# Fitting a nanobody to a hydrophobic patch among charged residues

How can a binder cover exposed leucines and valines while also accommodating the arginines and glutamates beside them? Hydrocarbon side chains favor burial, whereas charges need water or a partner. That was the problem posed by a largely helical site on a response regulatory domain-containing protein from an Acidobacteriota bacterium.

The target sequence: MVRSAHSLSRKLLILCVEDNEVQLRLRKLVLERDGYFVVSACNATEALRVFRKNPVCLVLTDHTLRGATGTQLAARMKRLKPEVPIVLYSGRPPESMGPVDCYIHKSESVEHFLSMIGDLVTRSAK

The starting nanobody: QVQLVESGGGLAKPGGSLRLSCVATGTTSDILLAGWYRQAPGKDRELVAEIVSPDNTNYADSVKGRFTISRDDAKNAVYLQMSDLKSEDTAVYYCNIILIDPKGSIEDIEQYWGQGTRVTVSS

Computed backbone of the complex, before any changes:
């Protein structure tokens, strides 16, 4: 049984931001299999609304979003909740990290992807 | 090459039972999500049941309490136990499986569909 470090008494909530519905669903399923609750947003405006209203413990965002970049979104999110780690998930490295805490390339294996997410969630729960 | 082998369809009377099976062959990947959809003549394809794990299942309202979805990871198989069958359950049933390889990327995850198996419920 694969179970993350976060306990049965409280499941951790990840916000996934991606404008492609198929890709968004797949990321959600992978994270849910690893024991997370997942909420989704298909654009930056929706992502900010969901982020403000929910106890999000980590944000996983694509870099290329309709009308914004993942780093622009991260800057706005850090102004709201600076303690929440923001992960950029992209097929191309960003020119600069800006306020992003971690960059994960889209070619990364599922197992390494989940390991990196778990490390960030664990560190931020201190 | 991944292939979904569906079986267990056929003719049943109202109140009867059938058990649908779907086996993913030609792969070493695991099932991430599996489910059954159905399509009646002249209607859109609809979700019947889906399963991520024994504690994470989803059923259409029309089949709750009558149908049970399960999976056998050793066989890369998913099953639909259909009980208390009704004429409105008549449809072609399609297996849907999403496979995951922990050494592959999320972008490499693929969805597969079976060819369909007919279920007919009539007196």
């Amino acid at each position: 049984m694969v179970r993350s470090a976060h306990s049965l008494s409280r499941k951790l909530l990840i916000l996934c931001v991606e404008d492609n519905e198929v890709q968004l669903r797949l990321r959600k399923l992978v994270l849910e299999r690893d024991g997370y609750f997942v909420v989704s947003a298909c654009n930056a405006t929706e992502a900010l609304r969901v982020f403000r209203k929910n106890p999000v413990c980590l944000v996983l965002t694509d870099h290329t979003l309709r009308g914004a970049t993942g780093t622009q979104l991260a800057a706005r999110m850090k102004r709201l909740k600076p303690e929440v780690p923001i992960v950029l998930y992209s097929g191309r490295p960003p020119e600069s990290m800006g306020p992003v805490d971690c960059y994960i390339h889209k070619s990364e294996s599922v197992e390494h992807f989940l390991s990196m997410i778990g490390d960030l969630v664990t560190r931020s729960a201190k | 090459q991944v292939q979904l082998v569906e079986s267990g369809g056929g003719l049943a009377k109202p109140g009867g039972s059938l058990r649908l099976s779907c086996v993913a062959t030609g792969t070493t990947s695991d099932i991430l999500l599996a489910g059954w959809y159905r399509q009646a003549p002249g209607k859109d394809r609809e979700l019947v049941a889906e399963i991520v794990s024994p504690d994470n299942t989803n059923y259409a309202d029309s089949v709750k309490g009558r149908f049970t979805i399960s999976r056998d990871d050793a066989k890369n198989a998913v099953y639909l136990q259909m009980s208390d069958l009704k004429s409105e359950d008549t449809a072609v049933y399609y297996c849907n499986i999403i496979l995951i390889d922990p050494k592959g990327s999320i972008e490499d995850i693929e969805q597969y569909w079976g060819q369909g198996t007919r279920v007919t419920v009539s007196s």

Every structure and outcome here came from a computer prediction, and nothing was measured in the laboratory. A script made each mutant from the incumbent, the best design up to that point. Mutated positions always belong to the binder, and numbering runs sequentially along each chain, without an antibody scheme.

## L33Q/I106T/E107L

In CDR1, L33 rested on target L29. In CDR3, I106 sat among target L26, R27, V30 and F113, while E107 formed a salt bridge with target R27 and leaned on target K106.

Computed binding went down sharply. Q33 kept its contact, but T106 traded its packing for a hydrogen bond to target Y89. L107 could not pair with the arginine, and binder D30 and E50 lost their bridges to target R33 and R25. Lost burial and lost charge pairing probably both contributed.

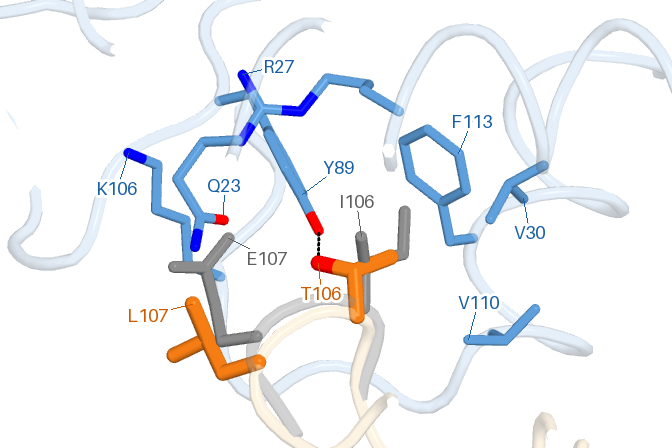
I106T/E107L near target R27, Y89 and K106, with old side chains gray, new ones orange and target residues blue. In every panel, a dashed line is a polar contact in that particular model; only those that persist from model to model count as bonds in the text.

## L32Y/I106Y

Tyrosines replaced L32, which lay against target L29, V30 and R33, and I106, in its pocket beside target F113. The result was a large drop in computed binding. The model could not place this mutant reliably, so crowding by the rings was only a possible explanation.

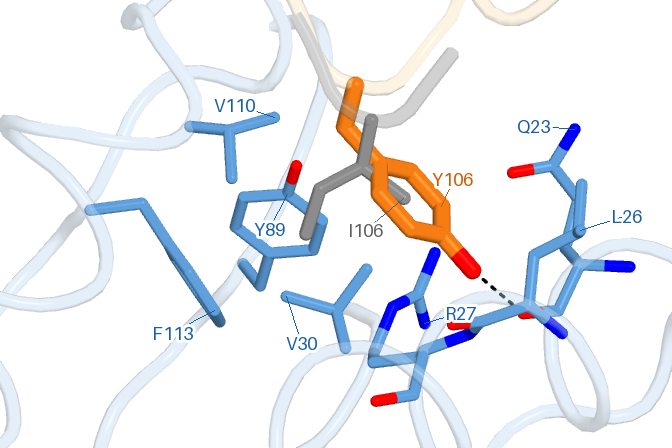
I106Y among target L26, R27, V30 and F113.

## L32F/I98L/I100D

Before these mutations, L32 covered target L29, V30 and R33, I98 grazed target R25, L26 and L29, and I100 met target V110.

Computed binding went down. F32 and L98 kept the same neighbors, but D100 found no lasting partner. Binder P102 lost its backbone hydrogen bond to target V110, and binder D30 lost its salt bridge. A carboxylate beside the target's valine may have unsettled the loop.

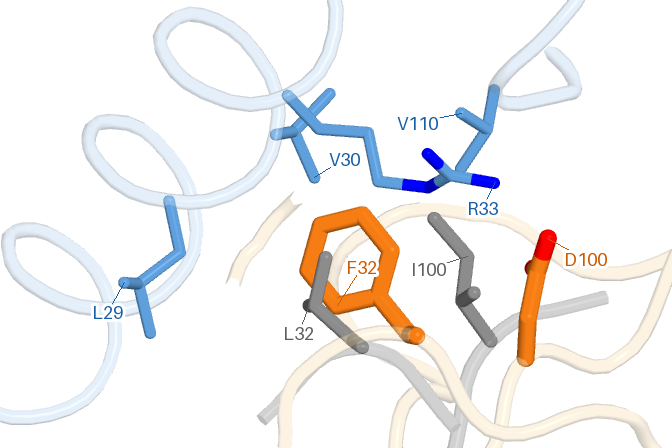
L32F/I100D beside target L29, V30, R33 and V110.

## L32R/I100R

Arginine went in for both L32, on the target's L29, V30 and R33, and I100, on its V110. Computed binding fell steeply, and no trustworthy arrangement of the complex emerged. Two positive charges plausibly suited neither the hydrocarbon surface nor the nearby target R33.

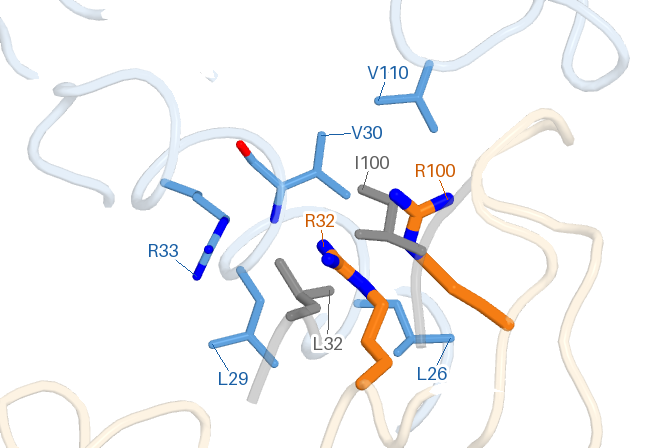
L32R/I100R with target L29, V30, R33 and V110.

## L32M/L33M/P102L

Both CDR1 leucines touched target L29, while P102 made backbone hydrogen bonds with target V110 and E111. With all three replaced, computed binding stayed about level, and the starting design remained the incumbent.

The methionines still covered target L29, although M32 let go of target R33. L102 preserved the hydrogen bonds and added packing on target V110. These bonds apparently did not require proline's ring.

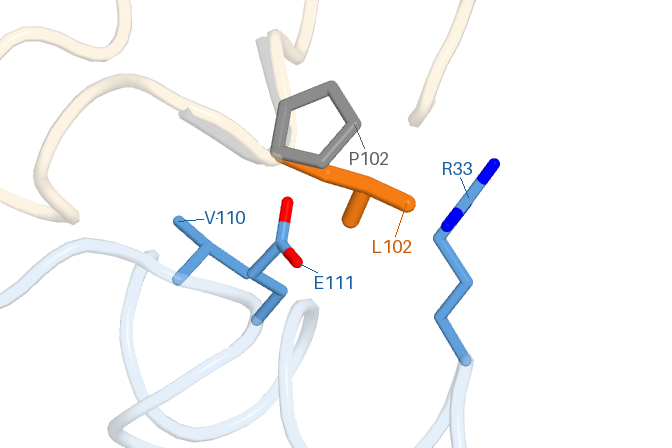
P102L next to target V110 and E111.

## I109V

A single mutation removed one carbon from I109, a CDR3 residue lying against target L26. Computed binding went up, and this mutant became the incumbent.

Valine still reached the same leucine. Elsewhere, target R33 switched its salt bridge from binder D30 to the framework's D73. A smaller side chain may have let the nanobody settle differently, though the local contact offered no clear explanation.

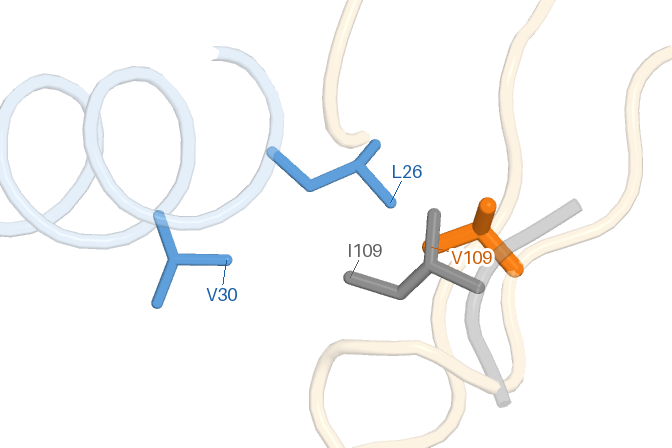
I109V beside target L26 and V30.

## S29D/G104A/S105P

S29 had no regular partner, G104 bonded through its backbone to target V110, and S105 touched target S107. Computed binding hardly moved, so these mutations were set aside.

D29 remained unengaged, A104 and P105 kept the existing contacts, and binder I106 gained one with target V110. The loop seemed to have room for a methyl group and a proline ring.

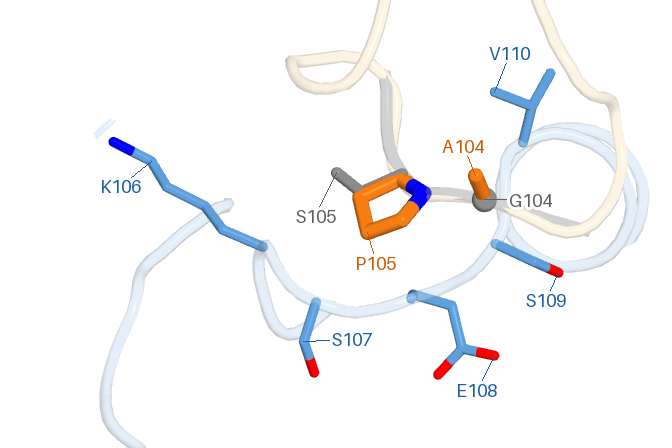
G104A/S105P along the target stretch from K106 to V110.

## V52L/G104V/I106K

This mutant changed V52, which lay on target E32 and R33, together with G104, the backbone partner of target V110, and I106 in the pocket. Computed binding went far down.

L52 added contacts and V104 kept its hydrogen bond. K106, however, lost target L26 and F113 and, despite bonding to target Y89, brought its positive charge close to target R27. Repulsion and poorer hydrophobic filling were likely costs.

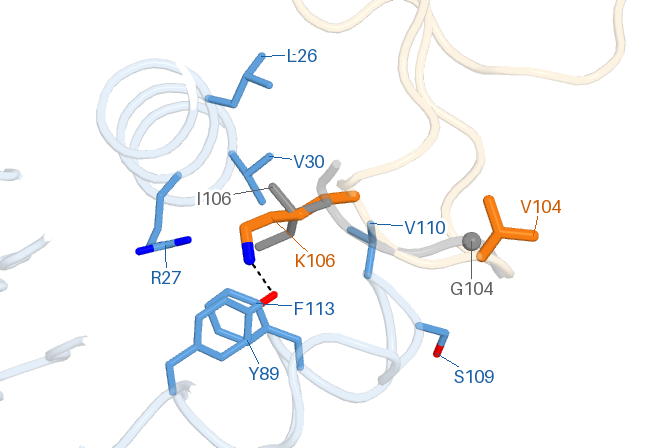
G104V/I106K with target R27, Y89, V110 and F113.

## S105P/V109A/Q111E

In the incumbent, S105 met target S107, V109 met target L26, and Q111 made no persistent contact. Computed binding rose, and all three mutations were carried forward.

P105 and A109 kept those partners, and binder E111 remained unengaged. Binder I31 gained a backbone hydrogen bond to target R33, and binder P102 settled against target E111. Proline may have stiffened the loop while alanine eased its fit, but the individual effects could not be separated.

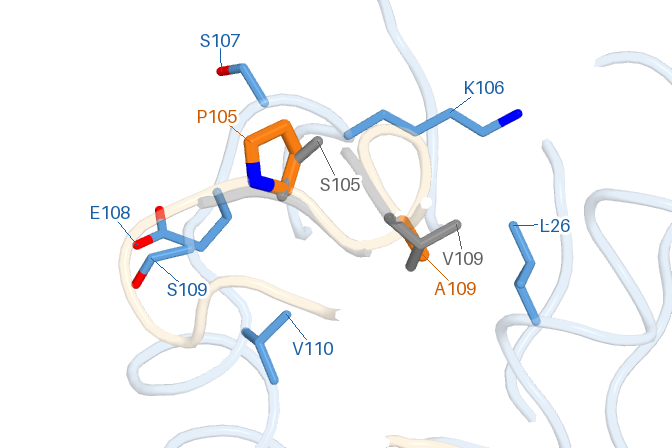
S105P/V109A near target L26 and S107.

## I31G/G104I/I106L

I31 and G104 used their backbones to bond with target R33 and V110, respectively, and I106 reached target L26, R27, V30 and F113. Replacing them sent computed binding down a long way.

I104 held its bond, but G31 only brushed the arginine, and L106 touched target V110 while losing F113. Binder L32 also lost all three packing partners. Glycine may have loosened CDR1, and leucine's different branching may have fitted the pocket less well.

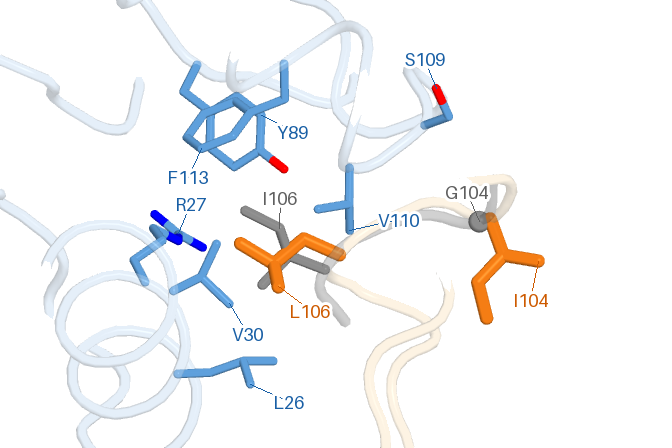
G104I/I106L among target L26, V30, V110 and F113.

## I31L/V52I/D101F

Here I31 and V52 both contacted target R33, while D101 only skimmed target V110. Computed binding was essentially unchanged, and the incumbent stayed.

L31 lost the backbone hydrogen bond to the arginine, but I52 made one and extended to target L29 and E32. F101 remained peripheral. The gains and losses may have cancelled.

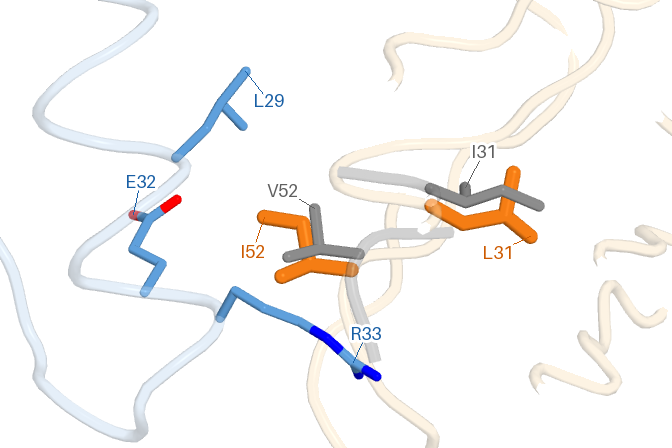
I31L/V52I beside target L29, E32 and R33.

## I98E/P105G

I98 lay at the fringe of target R25, L26 and L29, and P105 rested on target S107. With glutamate and glycine in their places, computed binding went down.

E98 did form a salt bridge with target R25. But G105 left target S107, and binder P102 and I106 lost packing on target E111 and R27, respectively. The new charge pair probably could not repay the cost of a looser loop or a partly buried carboxylate.

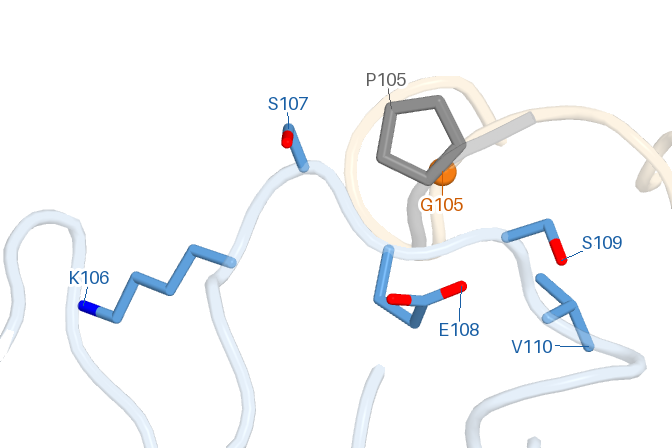
P105G alongside target S107, E108 and V110.

## L33Y/S53T

L33 sat against target L29, whereas S53 in CDR2 had no stable contact. Up went computed binding, making this mutant the incumbent.

Y33 stayed on the leucine and T53 now leaned on target R33, although binder I31 lost its hydrogen bond there. The aromatic ring may have covered the leucine more fully, and threonine offered an extra methyl group for packing.

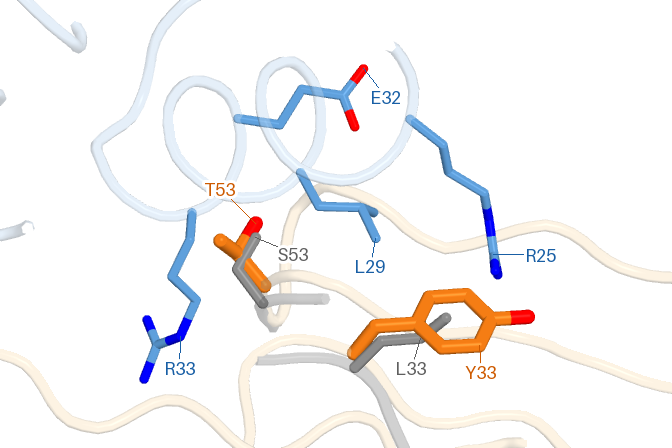
L33Y/S53T with target R25, L29, E32 and R33.

## I31V/T53S

Both mutations shortened neighbors of target R33: I31, which scarcely reached it, and T53, which lay against it. Computed binding held steady, and neither was adopted.

V31 stayed marginal, S53 lost the contact, and binder E107 picked up target K106. This hinted that tyrosine had mattered more than threonine in the preceding gain, although I31V clouded the comparison.

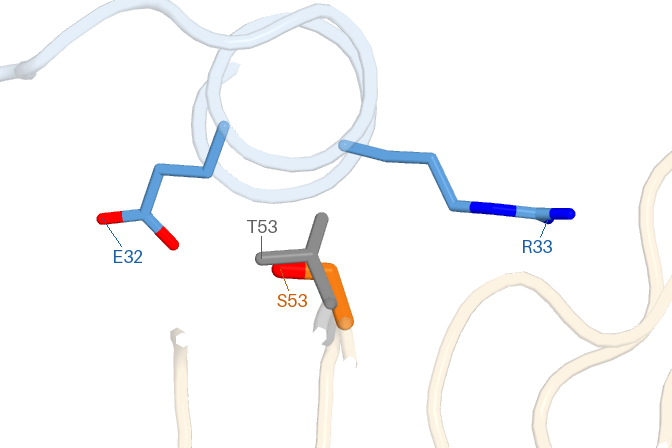
T53S near target E32 and R33.

## Y33V/V52Q/I100F

Y33 covered target L29, V52 touched target E32 and R33, and I100 met target V110. Computed binding declined when they were replaced.

V33 and Q52 both touched target L29, with Q52 also bonding to its backbone, and binder E50 regained its bridge to target R25. F100 reached target R33 as well as V110, while binder L32 and T53 lost that arginine. The phenyl ring may have displaced useful packing, and valine offered less surface than tyrosine.

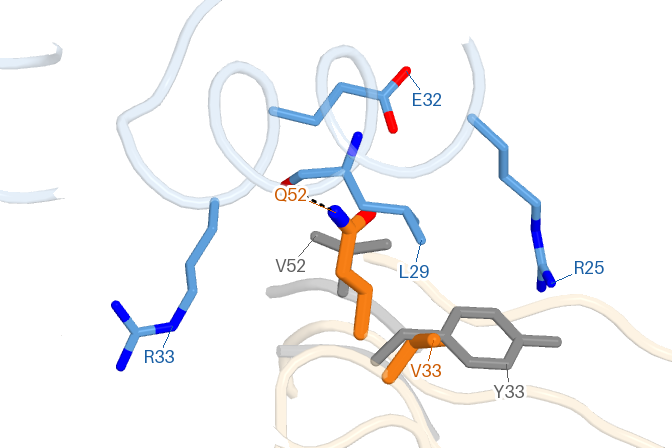
Y33V/V52Q beside target L29, E32 and R33.

## L32D/G104K/I106F

L32 and I106 flanked target V30, each with several other partners, and G104 bonded to the backbone of target V110. For this mutant, computed binding dropped heavily.

K104 retained the bond, and F106 kept every pocket contact while adding target Y89 and V110. D32, though, was left with only a glancing touch on target R33. Losing leucine's hydrophobic cover was a likely cause, and the ring's additional neighbors did not necessarily mean a better fit.

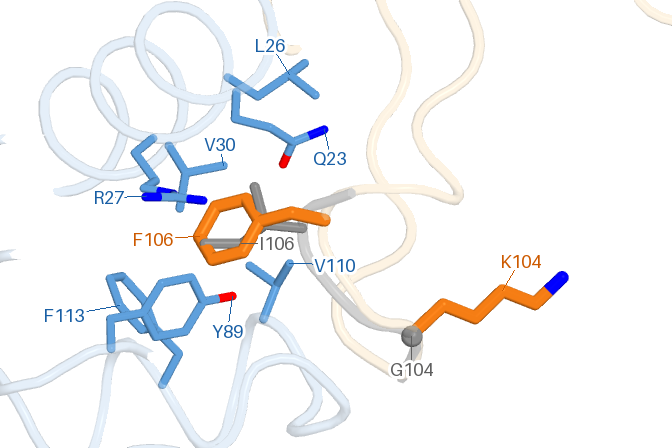
G104K/I106F among target V30, Y89, V110 and F113.

## I98M/K103Q/P105H

In this incumbent, I98 rested on target L26, K103 formed a salt bridge with target E111, and P105 touched target S107. The mutations brought computed binding down.

M98 kept its contact, and binder H105 added a hydrogen bond to the backbone of target S107. Neutral Q103 barely reached the glutamate. The missing charge pair was a plausible cause, as was the loss of proline's rigidity.

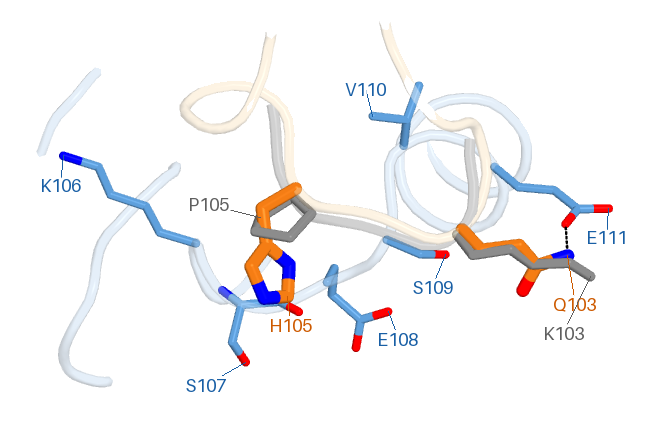
K103Q/P105H near target S107, S109 and E111.

## T53Y/I100T/P105L

T53, I100 and P105 lay against target R33, V110 and S107, respectively. Computed binding went down by a wide margin, and the modelled complex was too uncertain for its contacts to explain why. Added bulk at two positions and a more polar residue at the third may have disturbed several parts of the interface together.

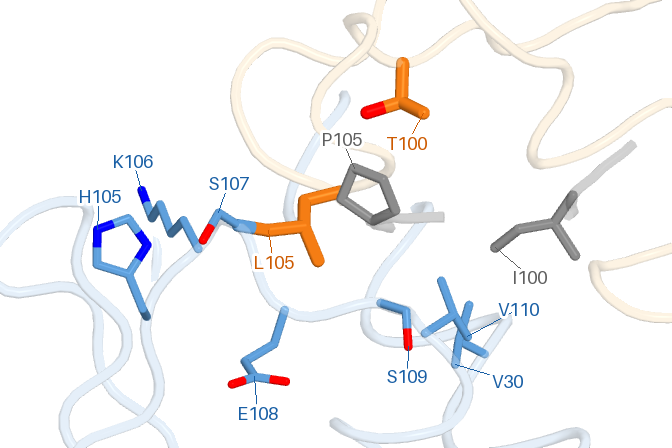
I100T/P105L with target V30, S107 and V110.

## L33Y/S53T/S105P/I109A/Q111E

The best design overall was the incumbent established by L33Y/S53T, which carried five mutations in all. Its computed binding was far above that of the starting nanobody, and its interface was predicted with confidence.

Its sequence: QVQLVESGGGLAKPGGSLRLSCVATGTTSDILYAGWYRQAPGKDRELVAEIVTPDNTNYADSVKGRFTISRDDAKNAVYLQMSDLKSEDTAVYYCNIILIDPKGPIEDAEEYWGQGTRVTVSS

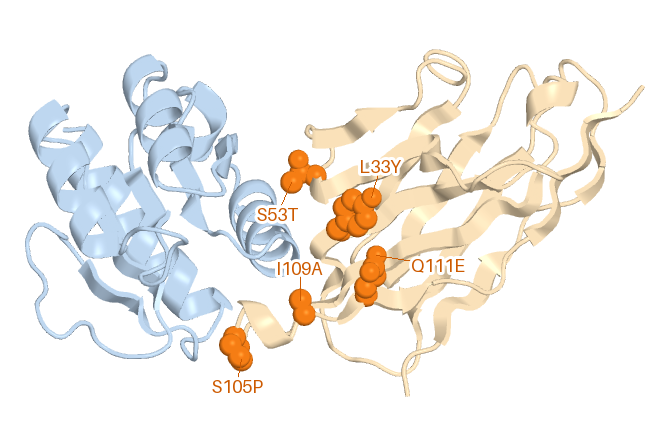
The final complex, with the target pale blue, the binder pale orange and side chains that differ from the start as orange spheres.

What did this target want from a binder? The predictions favored an aliphatic center: binder I106 among target L26, R27, V30 and F113, binder I100 on target V110, binder I98 on target L26, and binder L32 across target L29, V30 and R33. Every mutant that replaced one of those isoleucines lost computed binding, though always alongside other mutations. At binder position 32, only methionine appeared without a loss.

Around that center, they favored a small hydrophobic side chain at binder 109, where valine gave the only isolated gain, and probably tyrosine at 33. The CDR3 backbone at P102 and G104 paired with the target backbone around V110, with proline at binder 105 a suitable neighbor. Charges fitted at the rim, where binder K103 met target E111 and binder D73 met target R33.

The predictions argued against charged residues at binder 32, 98, 100 or 106, and against giving up established packing merely to gain a hydrogen bond or salt bridge.